Client: The target is a dinitrogenase iron-molybdenum cofactor biosynthesis domain-containing protein from Spirochaetota.

Target sequence: MKTAITIWNGRVAPVFDVARQCLLIENESRLEVPIPDGSAAFKASFFGDHSVSRVLCGAISREYENALVVSGIEVISFIAGPLEQVLDAWRAGNLVQAHFSMPGCGCRRRRCRNRGQGHSLNR

Starting minibinder: MNEEEVSMFRLQMNALVSIAKERDPEYRFLAKQELQDMLKYYKKNNSDDEINKMKIKIIKETLKKVQ

Backbone model:
């Protein structure tokens, strides 16, 4: 399973739509690659060509999010912060969707702070 | 000198405003939180770097647009 995270200046890029770099992460390997300019579909194809199944990013428009989802790519958006802190949280299974980055965790339109206080590390 | 970096930052902030205005109100709230987080970051790491001073100015302008 390969994850991409959009980056800019040592942080998660503020906006996916215009991000120019990403970090590809698989197992213990990391590779920084440029994201080509292009349409939402072209960018989704780029991530698909790199076998990316999940994107971690900042803000994202509906158009770009839909293109990724249609391509079978899970989107975890509105993540903010220094890259290494985000990666540490991700690897530890503790990536809090701190900015209500969204409901892949069962928090639909509600804030995720009421996740049932699950210390059970359900993954 | 580093005008390209400032230009890229403006592009990102303009895109953030566009997304905040066109998506659900929840996204406007998240965009404001992200802008405030960036503002704190650049203020705390304030150097003599003119680029950081410009980013702070742009963030403040952007915050006014997402209200």
């Amino acid at each position: 399973m390969k994850t991409a995270i959009t980056i800019w200046n040592g942080r998660v890029a503020p906006v996916f739509d215009v991000a120019r770099q990403c970090l590809l992460i698989e197992n213990e390997s990391r590779l920084e690659v440029p994201i080509p300019d292009g349409s939402a579909a072209f960018k989704a194809s780029f991530f698909g060509d790199h076998s990316v199944s999940r994107v971690l990013c900042g803000a994202i428009s509906r158009e770009y999010e839909n293109a990724l989802v249609v391509s079978g790519i899970e989107v975890i958006s509105f993540i903010a912060g220094p890259l290494e802190q985000v990666l540490d949280a991700w690897r530890a299974g503790n990536l809090v969707q701190a900015h209500f980055s969204m409901p892949g965790c069962g928090c639909r339109r509600r804030r995720c702070r009421n996740r049932g206080q699950g210390h059970s590390l359900n993954r | 000198m580093n005008e390209e970096e400032v230009s890229m930052f403006r592009l990102q902030m303009n895109a953030l405003v566009s997304i905040a205005k066109e998506r659900d109100p929840e996204y406007r709230f998240l965009a404001k939180q992200e802008l405030q987080d960036m503002l704190k970051y650049y203020k705390k790491n304030n150097s003599d770097d003119e680029i950081n001073k410009m980013k702070i100015k742009i963030i403040k302008e952007t915050l006014k647009k997402v209200q």

Consultant: All structures and effects on binding here are computed estimates, and none has been checked by experiment.

Client: What does I19Q do to the binder?

Consultant: It brings a large predicted loss. Ile19, on the binder's first helix, rests against target Ala59, Ile60 and Ser61, whereas the glutamine variant cannot be placed reliably. A polar amide probably suits this small, partly nonpolar surface poorly.

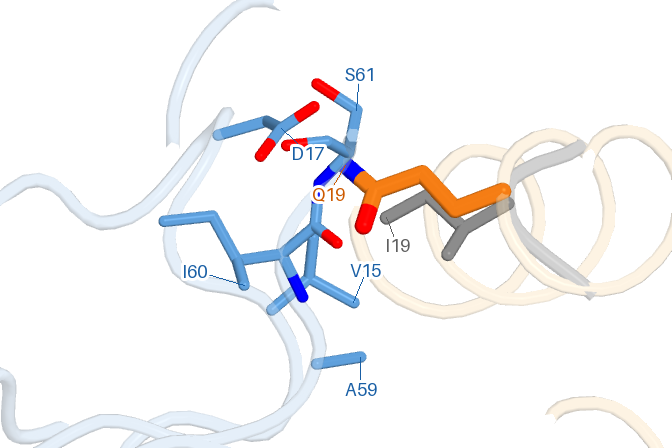
I19Q overlaid on the earlier pose near target Ala59, Ile60 and Ser61, with the old side chain gray, the new one orange and target residues blue. The close-ups each come from a single predicted structure, whose polar contacts are dashed; the discussion ignores those that don't recur across predictions.

Client: What about A15P+L30K?

Consultant: The modelled interaction gets much weaker. Binder Pro15 keeps alanine's contact with target Val15 and adds Val18, and Lys30 meets target Phe78 as leucine does. But the pose shifts, and binder Glu5 loses its hydrogen bond to target Asn9. Proline may distort the first helix, though neither mutation is isolated.

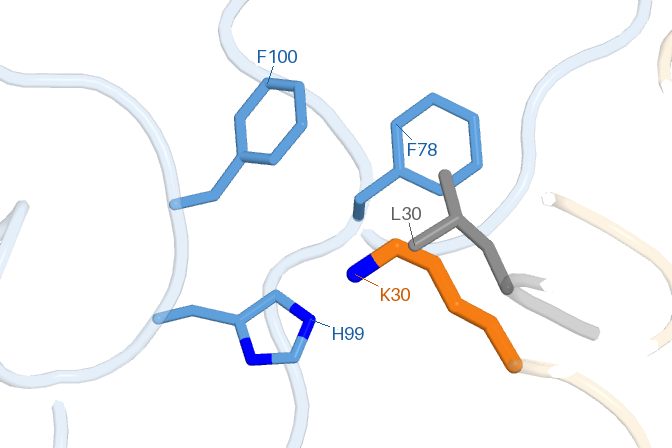
L30K with target Phe78, His99 and Phe100.

Client: How does E4V+E26P fare?

Consultant: It is inferior by the score. Binder Glu4 only grazes target Arg20, Glu26 lies against target Met102, and neither replacement makes a lasting contact. Lost contact or proline's effect on the second helix could be responsible.

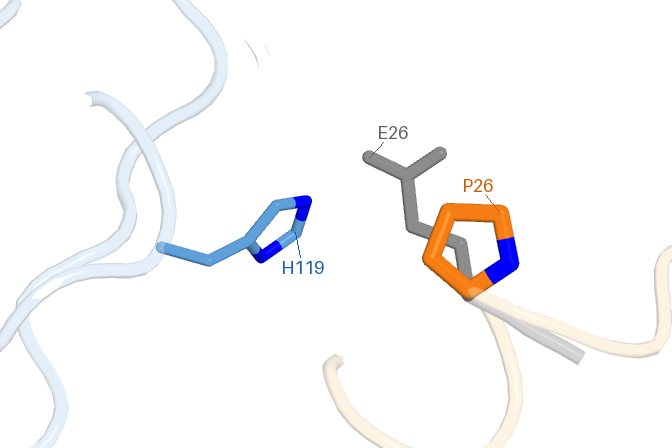
E26P near target His119, with the old binder overlaid on the new pose.

Client: And Y27H+Y41L?

Consultant: The prediction is essentially unchanged, so the parent sequence stays. Binder His27 takes over tyrosine's contact with target Phe78, suggesting that another ring can serve. Leu41 mostly gives up tyrosine's contact with target Arg11, while binder Glu34 gains one with target Ala80.

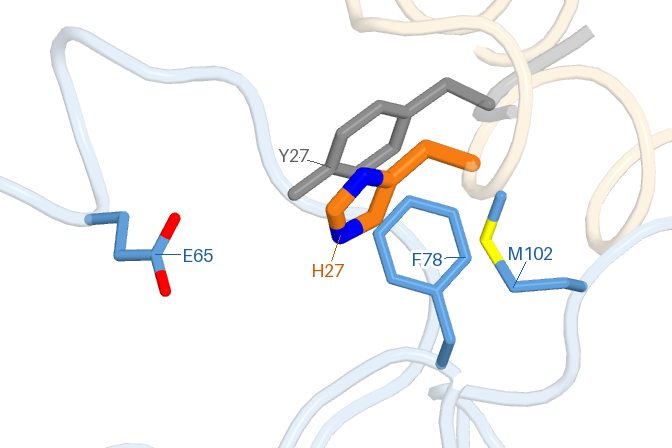
Y27H with target Glu65, Phe78 and Met102.

Client: What happens with M8G+L30V?

Consultant: A large predicted loss follows. Binder Met8 lies along target Arg20, but glycine has no side chain and merely brushes target Trp8. Val30 still reaches target Phe78. Glycine's lost packing and poor helix propensity are plausible causes, although valine may contribute.

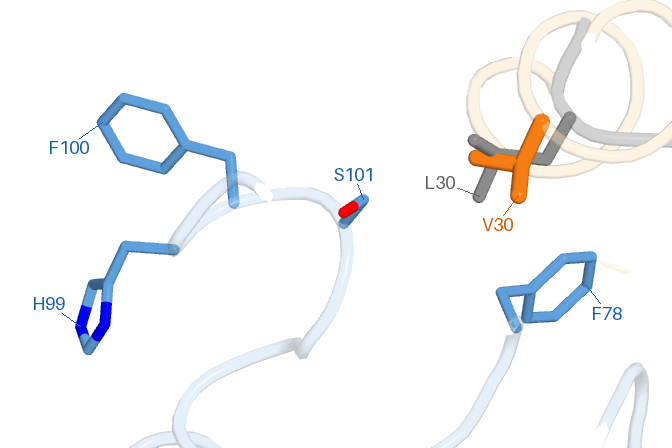
L30V with target Phe78, His99, Phe100 and Ser101.

Client: What comes of R23E+L30I?

Consultant: This pair is far inferior by the score, with no dependable pose. In the parent sequence, loop residue Arg23 hydrogen-bonds to the backbone of target Ile60 and forms a salt bridge with target Glu65. Glutamate can do neither and might repel Glu65. Isoleucine's effect on the Leu30 contact with target Phe78 is unknown.

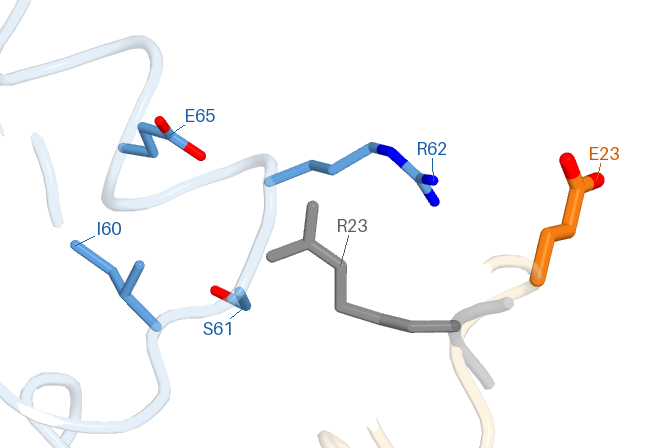
R23E with target Ile60, Ser61, Arg62 and Glu65.

Client: What does Q12F do?

Consultant: The modelled interaction gets stronger, and this becomes the parent sequence. Binder Gln12 touches target Trp8, Pro14 and Val18; phenylalanine keeps these and adds Ala13, Val15 and Ala19. A broad nonpolar ring seems to fill this hydrophobic patch better than an amide. Binder Asp24 also gains a salt bridge with target Arg62.

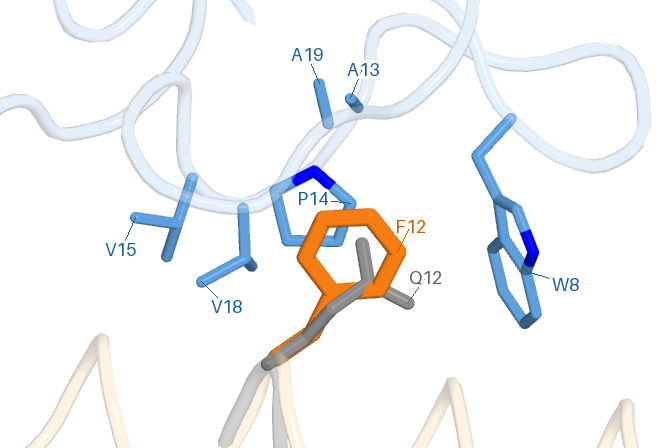
Q12F with target Trp8, Ala13, Pro14, Val15, Val18 and Ala19.

Client: How about E5N+I19V?

Consultant: They are level with the parent sequence by the score and are not kept. Binder Asn5 stays against target Trp8 without glutamate's hydrogen bond to Asn9. Val19 loses target Ala59 but retains Ile60 and Ser61, so a smaller branched, nonpolar residue appears tolerable there.

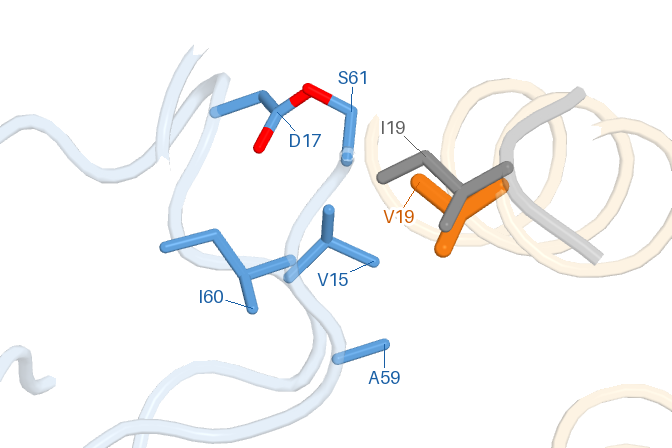
I19V with target Val15, Asp17, Ala59, Ile60 and Ser61.

Client: What is the effect of D24L+M38E?

Consultant: It is a predicted loss. Leucine removes the salt bridge from binder Asp24 to target Arg62. On the second helix, Glu38 forms one with target Arg11, which methionine hardly reaches. The exchange does not pay, but this round cannot say which mutation is responsible.

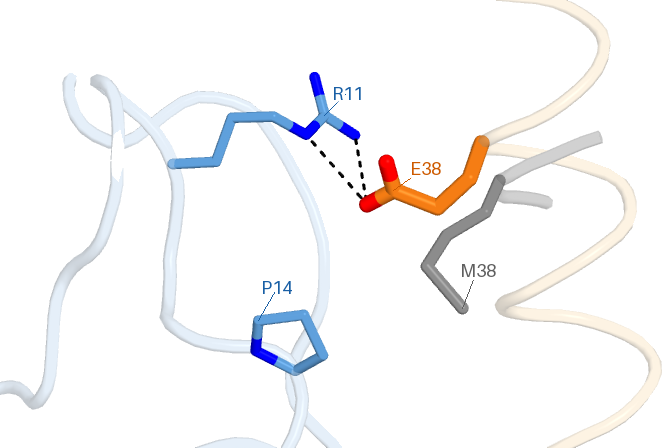
M38E with target Arg11 and Pro14.

Client: And Y27F?

Consultant: The modelled interaction holds steady, and the parent sequence keeps tyrosine. Either ring at binder position 27 sits against target Phe78, so the hydroxyl seems dispensable in this background.

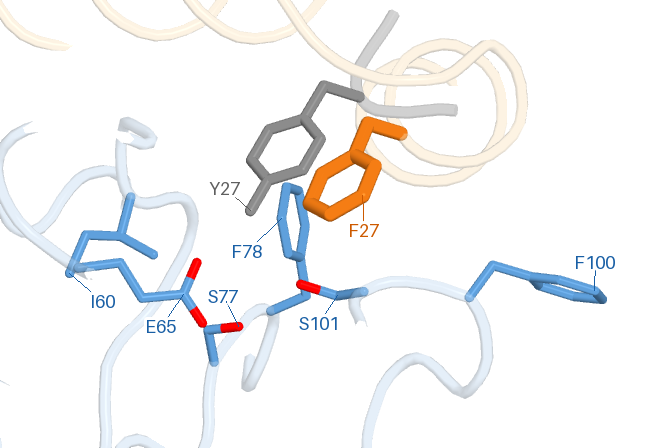
Y27F with target Ile60, Glu65, Phe78 and Phe100.

Client: Where does F12L+I19L lead?

Consultant: To a large predicted loss, with no trustworthy placement of the binder. Phe12 covers the target patch from Trp8 to Ala19, and Ile19 meets target Ala59 through Ser61. Both replacements are nonpolar, so shape probably matters: leucine lacks the flat ring and branches differently from isoleucine. Either mutation could dominate.

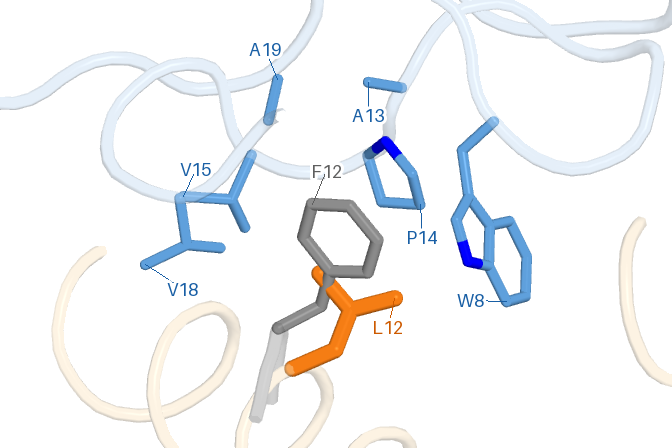
F12L with target Trp8, Pro14, Val15 and Val18.

Client: What about L30K+E34I?

Consultant: The pair is superior by the score, and both enter the parent sequence. Binder Lys30 keeps leucine's contact with target Phe78 and extends to Ala98 and His99. Ile34 retains glutamate's contact with target Ala80 and adds Phe78, plausibly a better match for that nonpolar surface. Binder Asp37 also pairs with target Arg11, and Met38 settles against target Pro14. The credit cannot be divided, but lysine's success here points toward proline as the earlier problem in A15P+L30K.

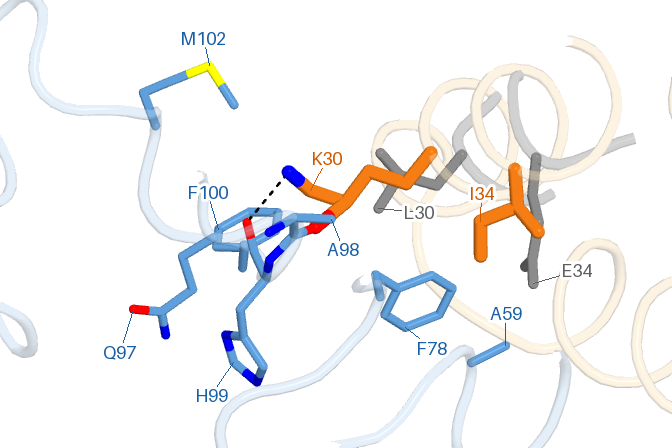
L30K+E34I with target Ala59, Phe78, Ala98 and His99.

Client: How does E4Q+E26L turn out?

Consultant: It gives a predicted gain, and both mutations are carried forward. Neither new residue holds a target contact, and binder position 26 loses target Met102. Elsewhere, binder Ile19 reaches target Phe78, and binder Glu22 and Tyr27 engage target Arg62, while binder Arg23 loses its bonds to target Ile60 and Glu65. The benefit may be indirect, since the mutated residues' own contacts do not explain it.

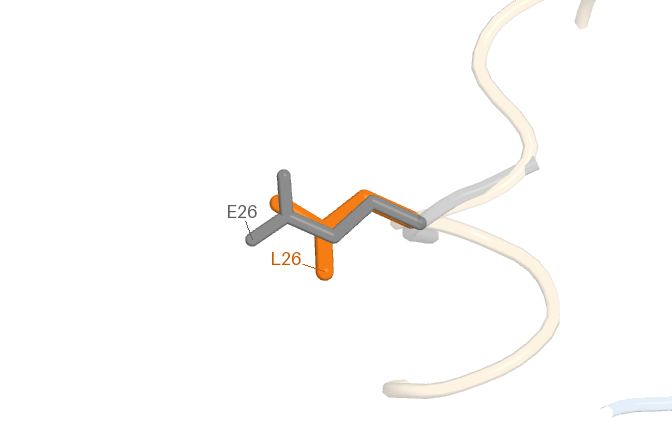
E26L, with the old binder overlaid on the new pose and no target residue near enough to draw.

Client: What does A20V+M38E do?

Consultant: The modelled interaction gets weaker. Binder position 20 has no persistent target contact with either residue. Glu38 trades methionine's contact with target Pro14 for a salt bridge to Arg11, and binder Leu16 and Ile19 lose target Val15 and Phe78, respectively. The reduced nonpolar packing may explain it.

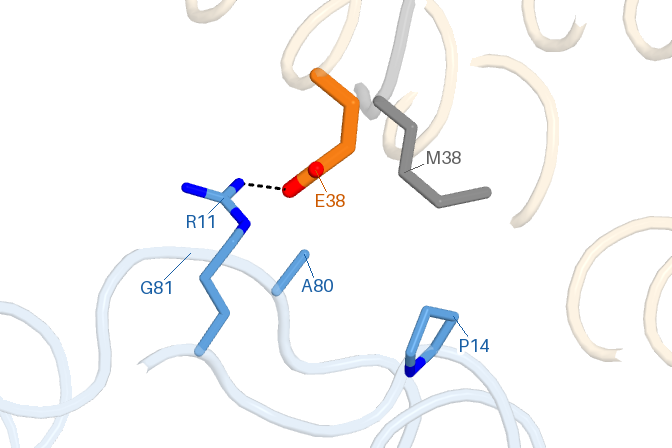
M38E with target Arg11, Pro14, Ala80 and Gly81.

Client: And F12R+K30W?

Consultant: The predicted loss is large. Binder Arg12 only skims the hydrophobic patch that phenylalanine fills. Trp30 keeps lysine's contact with target Phe78 and adds Ala98 and His99, but the pose moves, pulling binder Glu5 and Met8 off target Trp8. A charge facing that patch is the likelier cause, though it is not tested alone.

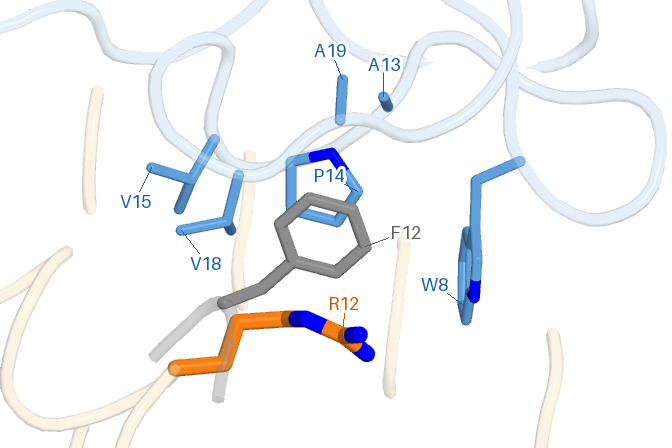
F12R with target Trp8, Pro14, Val15 and Val18.

Client: How does L26R+M38E compare?

Consultant: It is far inferior by the score. Binder Arg26, like leucine, makes no stable target contact, and Glu38 again swaps target Pro14 for Arg11. Binder Arg23 recovers its bonds to target Ile60 and Glu65, but the contacts gained with E4Q+E26L disappear.

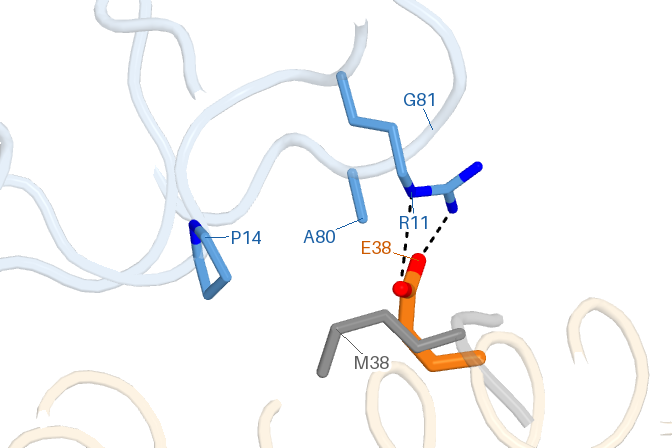
M38E with target Arg11, Pro14, Ala80 and Gly81.

Client: What happens with E5S+R28E?

Consultant: The modelled interaction becomes much weaker. Binder Ser5 loses the hydrogen bond to target Asn9 and scarcely reaches Trp8, which binder Lys55 also leaves. Since the earlier Asn5 variant manages without that bond, covering Trp8 may matter more. Binder position 28 holds no target contact either way, but its charge reversal could act indirectly.

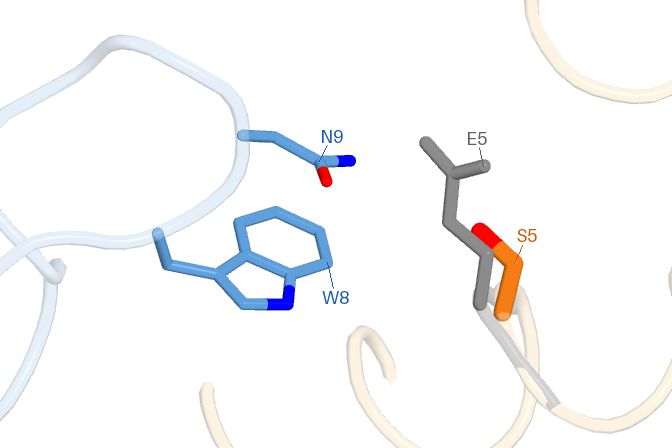
E5S with target Trp8 and Asn9.

Client: What about M38E alone?

Consultant: By itself it causes a large predicted loss. The binder gains the salt bridge to target Arg11 but gives up methionine's contact with target Pro14. Binder Ile19 also leaves target Phe78, and binder Glu22 and Tyr27 leave target Arg62. The charge pair apparently cannot repay the lost packing, which fits every round containing M38E being inferior by the score.

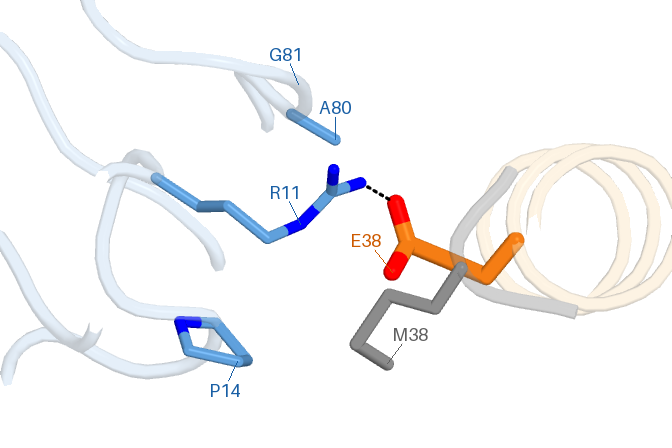
M38E with target Arg11, Pro14, Ala80 and Gly81.

Client: Which design is best overall?

Consultant: The one carrying E4Q+Q12F+E26L+L30K+E34I. It is far superior to the start by the score, and its interface is predicted with confidence.

Its sequence: MNEQEVSMFRLFMNALVSIAKERDPLYRFKAKQILQDMLKYYKKNNSDDEINKMKIKIIKETLKKVQ

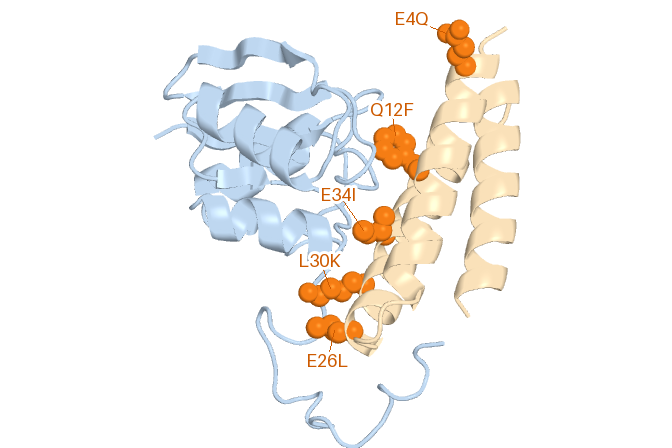
The final complex, with the target pale blue, the binder pale orange and side chains that differ from the start as orange spheres.

Client: What does this target want from a binder?

Consultant: The predictions favor well-fitted nonpolar packing. On the binder's first helix, that means phenylalanine at position 12 over target Trp8, Pro14, Val15 and Val18, flanked by Met8 and a position 5 side chain long enough to reach Trp8. Position 19 suits isoleucine or valine against target Ile60 and Ser61.

On the second helix, they favor a ring at 27 and the Lys30 and Ile34 pair around target Phe78, with Met38 against target Pro14. Binder Glu22 and Asp37 supply salt bridges to target Arg62 and Arg11. Gln4 and Leu26 are favored together, for reasons that remain unclear.

The clearest things to avoid are glutamine at binder position 19 and glutamate at 38, each a large predicted loss alone. Paired mutations also argue, less firmly, against proline or glycine within the helices, leucine or arginine at 12, and glutamate at 23.